Reading a minibinder interface with an acyl-CoA thioesterase

The target is an acyl-CoA thioesterase from Bacillaceae. Its site for the binder, a 92-residue helical miniprotein, lies mostly on strands and mixes hydrophobic and polar side chains. All structures and binding outcomes here are computed rather than measured, so they may be mistaken.

Target sequence: MLTEKLKTLSSSPVWNHIGLELQYADSGKSKVSMPVKKEFLQIFEKVHGGILATLLDATMASAINSVLEDHVFSVTAEMKIQYLRPATGSILIGKGEVIQNGKTVTICKSEIYDEQDKMVAFATGTFVNKEKT

Starting binder sequence: NNDGKIFEAIRLGYKAASALRNGSPEAERLLREALRALDEVKDDERVMVPVVNAMITISIVLDEGLDDFTPEAKALIAGAIQENLEEIRQAM

On the binder's helix 3, M48 meets target Q100, V49 and V52 rest on target I107, and I56 lies against target I99, K109 and T124. Binder T57, I60 and E64 together cover target F122 and M119. Binder loop residue F69 and helix 4 residues A73 and I77 gather around target L84, while binder N84 and E87 reach target K80. Each variant mutates the working design, the best binder so far.

Q: What does D to E at position 68, in the loop between these helices, do?

A: The variant ranks better and becomes the working design. The backbone hydrogen bond to target R85 remains, and glutamate adds a salt bridge with target K118, probably because its extra carbon extends its reach.

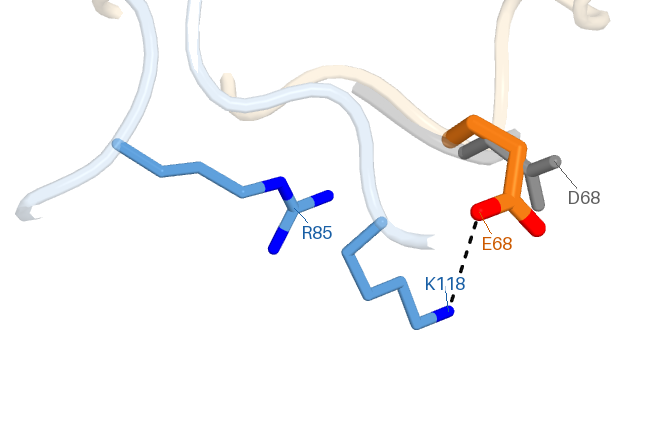
D to E at position 68 beside target R85 and K118, with the old side chain gray, the new one orange and target residues blue. These views use one predicted model apiece and draw its polar contacts as dashes; a bond that most other predictions lack is treated as absent in the text.

Q: What about D to K at position 43, T to S at position 57 and I to M at position 77?

A: This ranks far worse, with no reliable placement on the target, and is dropped. Binder T57 and I77 both touched target F122, with I77 also on target L84, while binder D43 only grazed target Q100. Losing two branched side chains may loosen that packing.

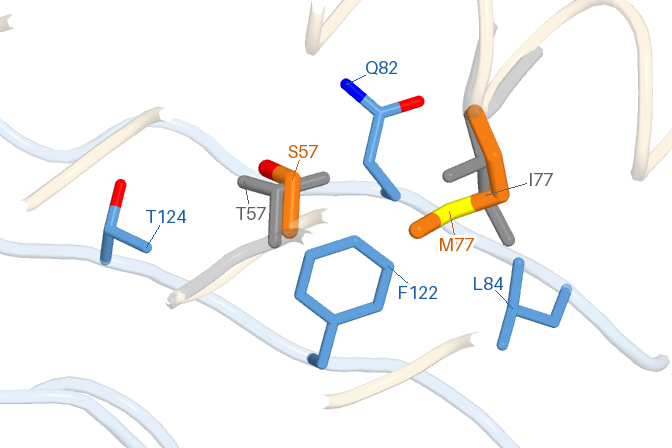
I to M at position 77 and T to S at position 57, with target Q82, L84, F122 and T124.

Q: How do I to L at position 56, E to D at position 64 and E to Q at position 87 fare?

A: Predicted binding is far weaker, and the binder's position becomes uncertain. Leucine branches differently where binder I56 fitted against target I99, K109 and T124. Aspartate may be too short for the hydrogen bond that binder E64 makes to target Y113 in the working design, and glutamine cannot keep the salt bridge with target K80. None is kept.

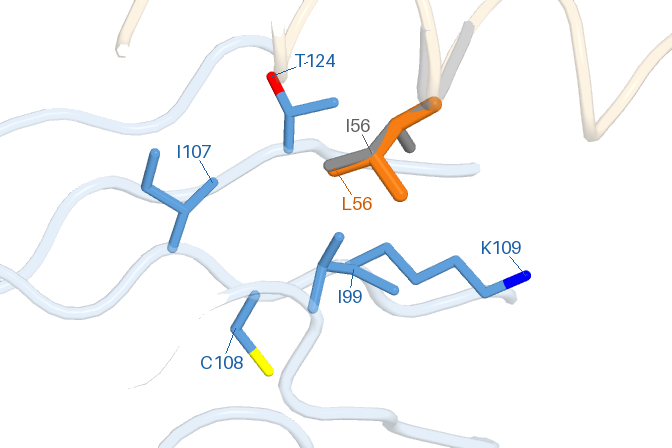
I to L at position 56, overlaid on the earlier pose, with target I99, I107, C108, K109 and T124.

Q: What follows from V to A at position 51, T to V at position 57 and E to I at position 64, all in helix 3?

A: The variant ranks far worse and is set aside, lacking a trustworthy complex. Binder V51 had no lasting target contact, and valine resembles the threonine that lay on target F122. Isoleucine cannot hydrogen-bond to target Y113, making position 64 a plausible cause.

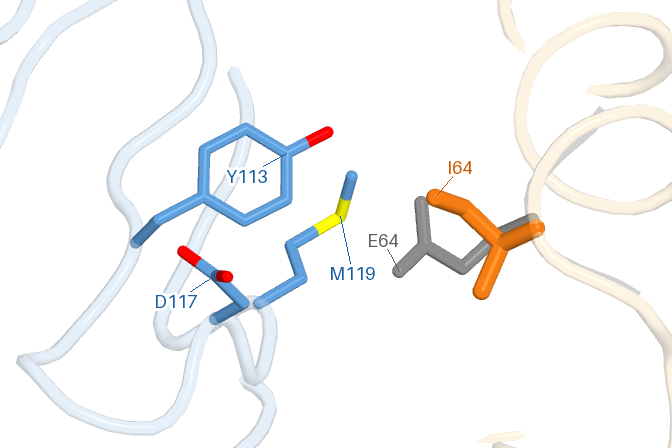
E to I at position 64, with target Y113, D117 and M119.

Q: How does the binder respond to V to I at position 52, I to F at position 77 and E to A at position 87?

A: The modelled interaction gets far weaker, so the working design stands. No clear binding arrangement emerges. Larger side chains may crowd target I99 and I107 at binder position 52, and target L84 and F122 at position 77. Alanine also removes the charge that paired with target K80.

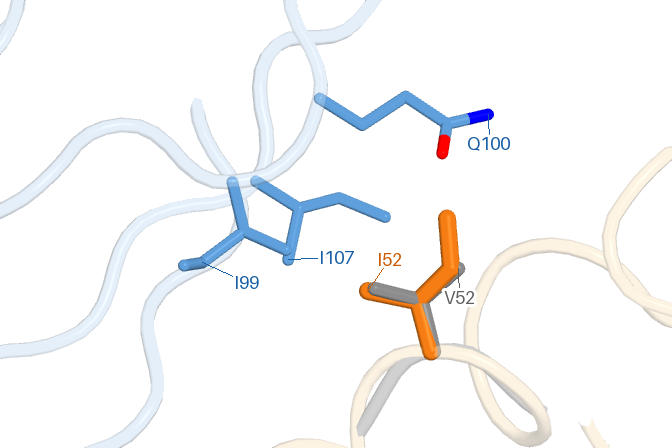
V to I at position 52, overlaid on the earlier pose, with target I99, Q100 and I107.

Q: What comes of D to P at position 43, F to D at position 69 and E to K at position 87?

A: This combination ranks far worse and is discarded. It cannot be placed with confidence, but aspartate would put a charge where binder F69 covered hydrophobic target L84, and lysine would face the like charge of target K80. Proline could also distort its loop.

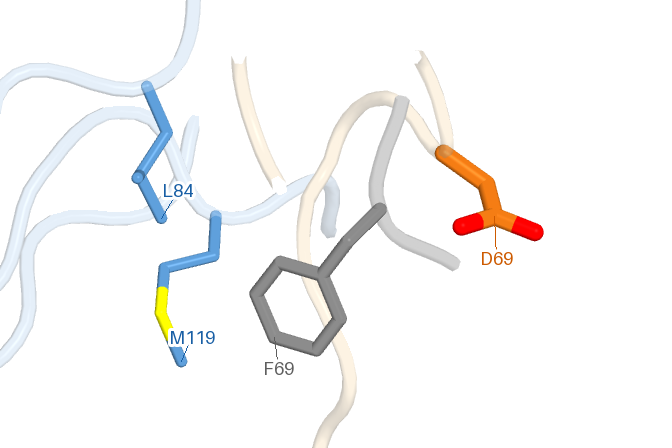
F to D at position 69, overlaid on the earlier pose, with target L84 and M119.

Q: What happens with N to I at position 53 in helix 3 and T to D at position 70 in the loop?

A: The variant is predicted to bind more tightly, and both mutations carry forward. Binder N53 only brushed the strands, whereas isoleucine settles against target K80 and T124. Binder A73 regains packing on target L84, though the contacts of binder M48 with target Q100 and binder N84 with target K80 lapse. Position 70 has no steady contact either way, but its contribution cannot be separated out.

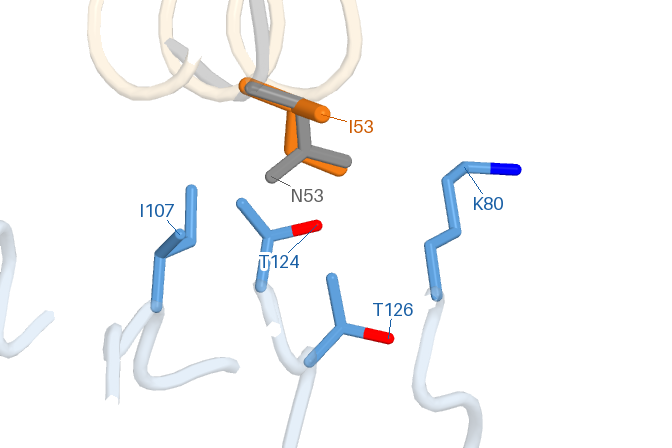
N to I at position 53, with target K80, I107, T124 and T126.

Q: What do three aromatics do: V to Y at position 52, I to F at position 56 and E to Y at position 87?

A: They rank far worse, give no dependable complex and are not kept. The rings may be too bulky where binder V52 met target I107 and binder I56 met target I99, K109 and T124. Tyrosine also forfeits the salt bridge with target K80.

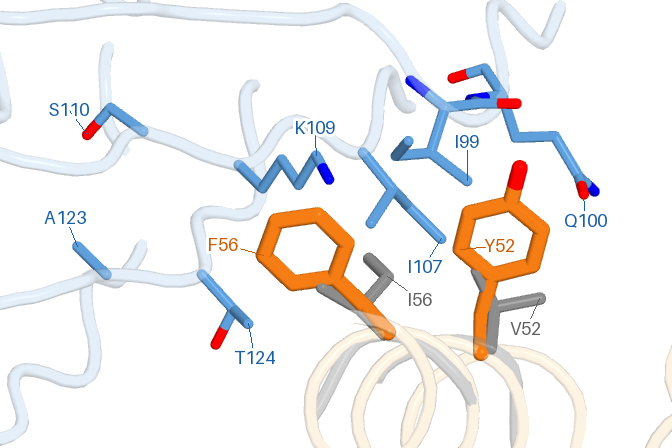
I to F at position 56 and V to Y at position 52, overlaid on the earlier pose, with target residues including I99, I107, K109 and T124.

Q: How about I to T at position 53, E to Q at position 64 and E to K at position 68?

A: The modelled interaction gets stronger, and all three join the working design. Threonine still rests on target K80 and T124, and glutamine keeps the contacts with target Y113 and M119, which evidently need no charge. Binder M48 returns to target Q100. Lysine gives up the bonds to target R85 and K118, so the contacts do not fully explain the gain.

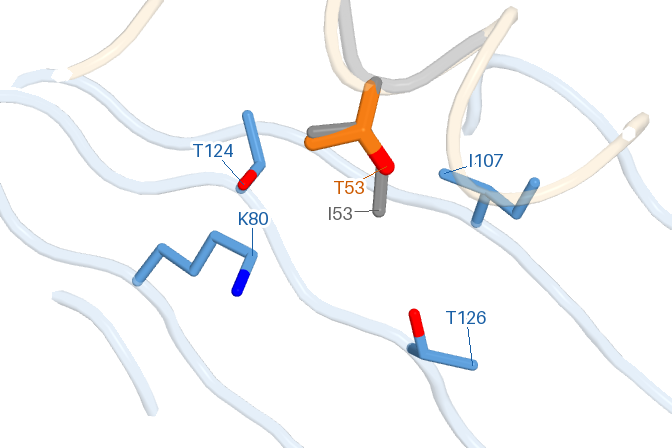
I to T at position 53, with target K80, I107, T124 and T126.

Q: Where do L to A at position 12, K to D at position 68 and A to E at position 73 lead?

A: The ranking is about unchanged, and the working design stays. Binder D68 and E73 form salt bridges with target K118 and R85 respectively, but binder F69 leaves target L84 and binder I77 leaves target F122. These effects may cancel. Position 12, in helix 1, makes no steady contact.

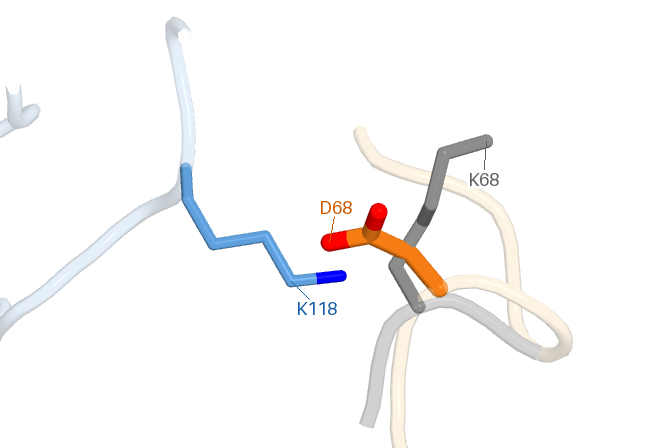
K to D at position 68, with target K118.

Q: What is the effect of I to D at position 60, Q to W at position 64 and K to Q at position 68?

A: The variant is predicted to bind far more weakly and is dropped. Its placement is unresolved. Binder I60 lay against target K109, M119 and F122, a largely nonpolar contact where aspartate would probably be costly to bury. Tryptophan may also disrupt the hydrogen bond to target Y113.

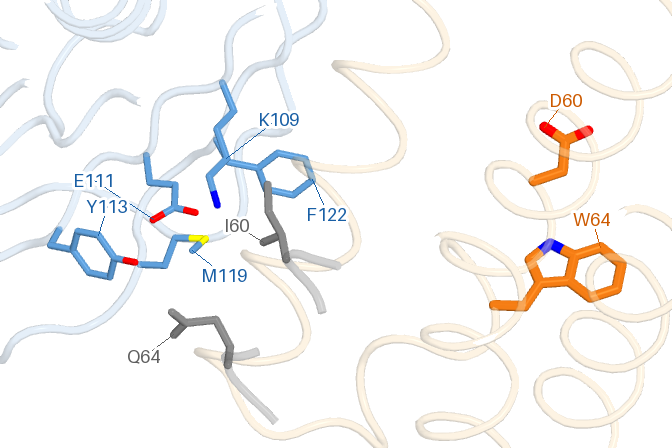
I to D at position 60 and Q to W at position 64, overlaid on the earlier pose, with target K109, E111, Y113, M119 and F122.

Q: And I to L at position 60, L to F at position 76 and N to E at position 84?

A: These rank far worse, without a reliable complex, and are left behind. Binder L76 and N84 touched the target only lightly. Leucine keeps position 60 hydrophobic, so shape may matter against target M119 and F122, although the added bulk and charge on helix 4 could equally be responsible.

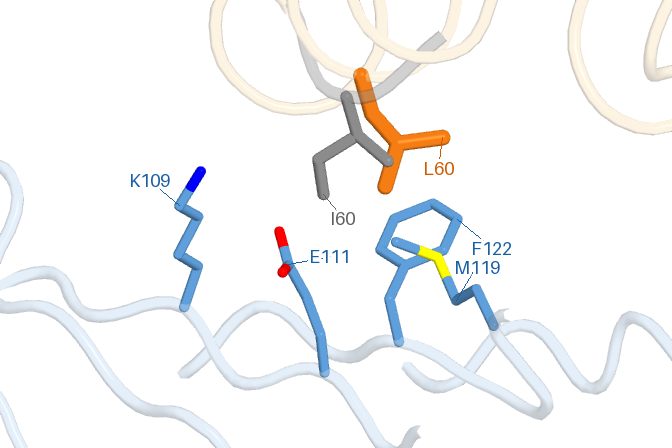
I to L at position 60, with target K109, E111, M119 and F122.

Q: What results from M to Q at position 48, V to L at position 49 and I to L at position 56?

A: Modelled binding becomes far weaker, with no convincing placement, and nothing is kept. Binder M48 and V49 had rested on target Q100 and I107. Leucine at position 56 again accompanies a large loss, suggesting that target I99, K109 and T124 suit isoleucine's shape.

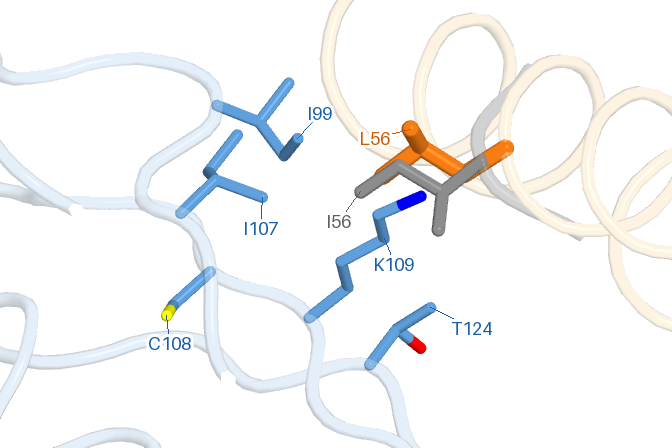
I to L at position 56, with target I99, I107, C108, K109 and T124.

Q: How do T to N at position 53, T to V at position 57 and L to T at position 76 fare?

A: The variant ranks better and becomes the working design. Binder T76 lies against target Q82 and L84, where leucine made only glancing contact, and V57 offers target F122 a methyl in place of a hydroxyl. These may outweigh the looser contact of binder N53. Binder N84 recovers its hydrogen bond to target K80, and binder M48 shifts from target Q100 to I107.

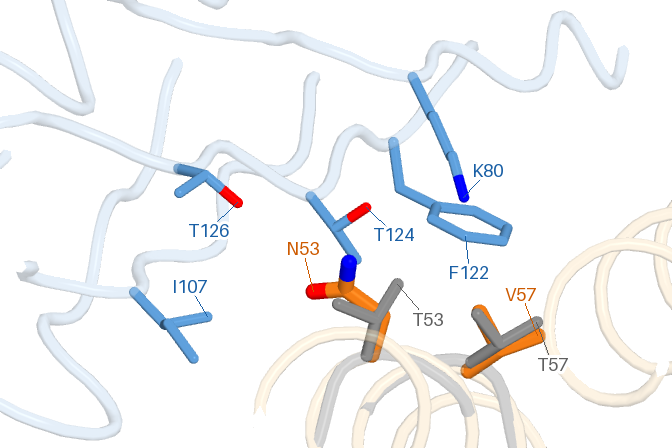
T to N at position 53 and T to V at position 57, with target K80, I107, F122, T124 and T126.

Q: What about M to F at position 48, V to L at position 49 and E to R at position 87?

A: This ranks worse and is not adopted. Both new hydrophobic residues contact target I107, and binder F48 also reaches target Q100. Arginine pairs with target E78 but sits near positive target K80, reversing glutamate's situation. That repulsion, and the lost hydrogen bond from binder N84 to target K80, may outweigh the added packing.

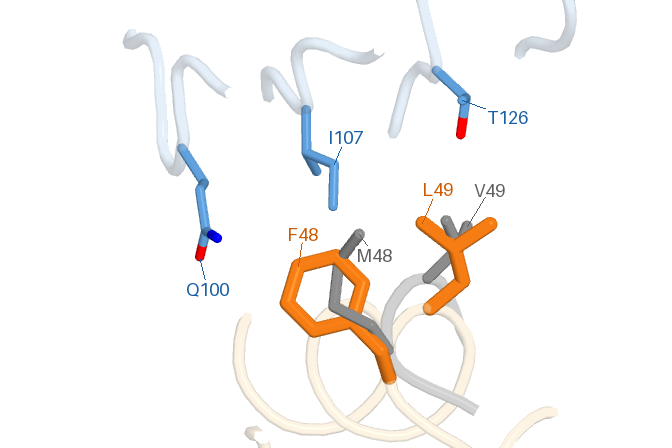
M to F at position 48 and V to L at position 49, with target Q100, I107 and T126.

Q: What happens with N to S at position 53, I to E at position 60 and A to R at position 73?

A: The modelled interaction gets far weaker, so the working design holds. Binder E60 pairs with target K109, but approaches negative target E111 and no longer covers target M119, probably a poor trade. Binder Q64 loses its bond to target Y113, and binder T76 loses its packing. Binder S53 only skims target T124, while R73 stays on target L84.

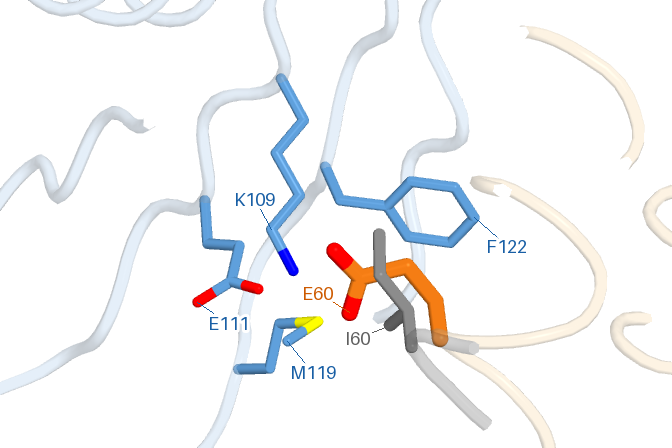
I to E at position 60, with target K109, E111, M119 and F122.

Q: What does V to I at position 49 do alone?

A: Predicted binding is essentially the same, and valine stays. Either side chain only grazes target I107 and T126, so the extra carbon seems to add little.

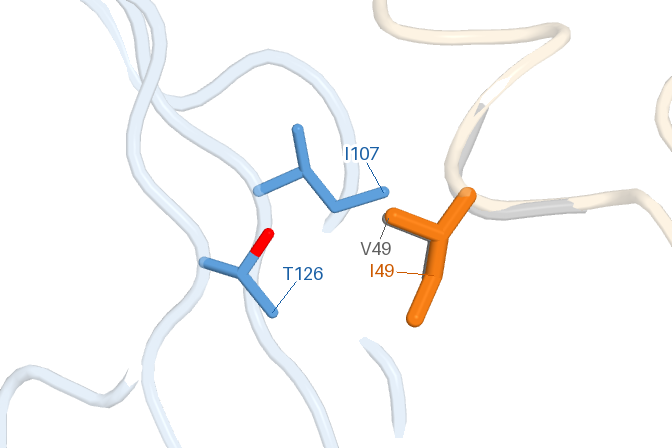
V to I at position 49, with target I107 and T126.

Q: What follows from N to M at position 53 and I to R at position 60?

A: The pair ranks far worse, leaves the complex uncertain and is discarded. Arginine would bring a long, positive side chain beside target K109, replacing isoleucine's compact fit on target M119 and F122. Methionine's share of the loss is unknown.

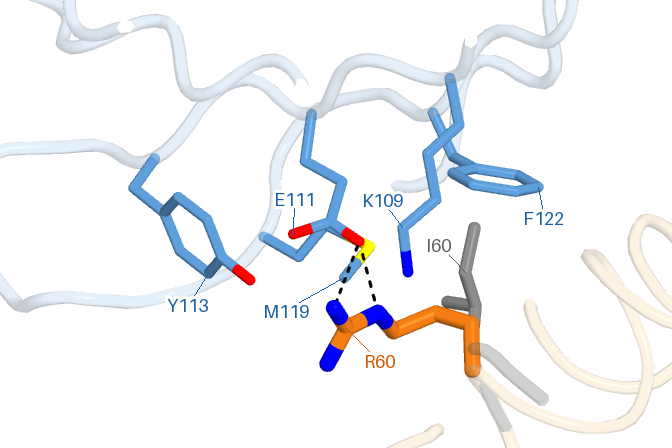
I to R at position 60, with target K109, E111, Y113, M119 and F122.

Q: How does the binder respond to V to P at position 57, Q to R at position 82 and E to Q at position 83?

A: It is predicted to bind more weakly, and the mutations are not kept. Proline still touches target F122, binder V52 gains target I99, and binder positions 82 and 83 make no steady contact. The contacts do not explain the loss, but proline may strain helix 3.

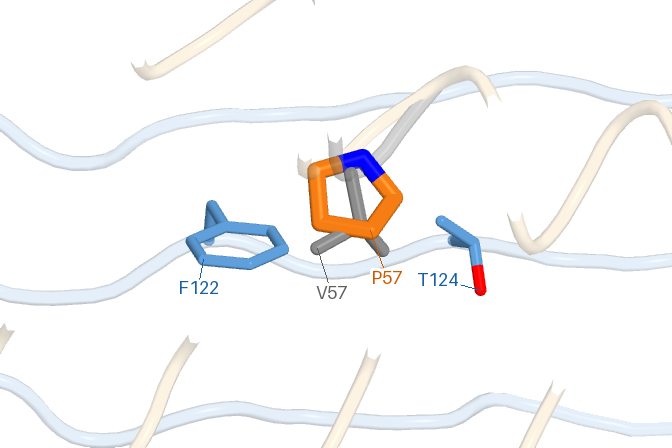
V to P at position 57, with target F122 and T124.

The best design overall is: NNDGKIFEAIRLGYKAASALRNGSPEAERLLREALRALDEVKDDERVMVPVVNAMIVISIVLDQGLDKFDPEAKATIAGAIQENLEEIRQAM

It ranks far better than the start, with a confidently predicted interface. It carries T to V at position 57, E to Q at position 64, D to K at position 68, T to D at position 70 and L to T at position 76.

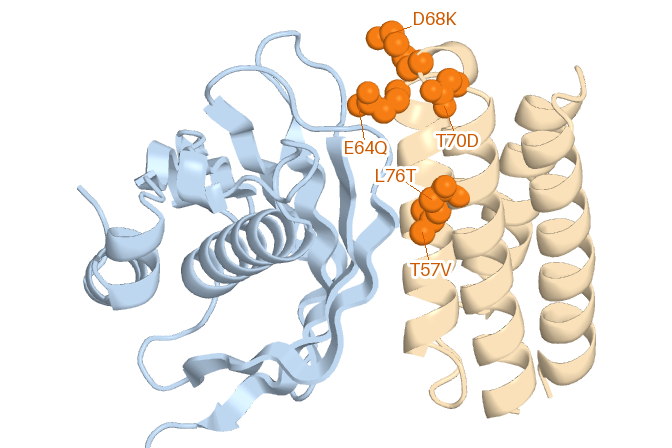
The final complex, with the target pale blue, the binder pale orange and side chains that differ from the start as orange spheres.

The predictions favor compact, branched hydrophobic side chains across this site: binder V52 on target I107, I56 on target I99, K109 and T124, and V57, I60 and I77 around target F122. Binder F69 and the smaller A73, T76 and A80 complete the cover over target L84 and Q82. At the edges, they favor a hydrogen-bonding glutamine or glutamate at position 64 for target Y113, and binder N84 and E87 for target K80. Binder positions 49, 53 and 68 allow more variety.

The predictions argue against charge at position 60, aromatic bulk at positions 52, 56 and 77, proline within helix 3 and losing the acid at position 87. Even leucine at position 56 or 60 appears only in variants that rank far worse. Because these mutations come in combinations, each warning is an inference.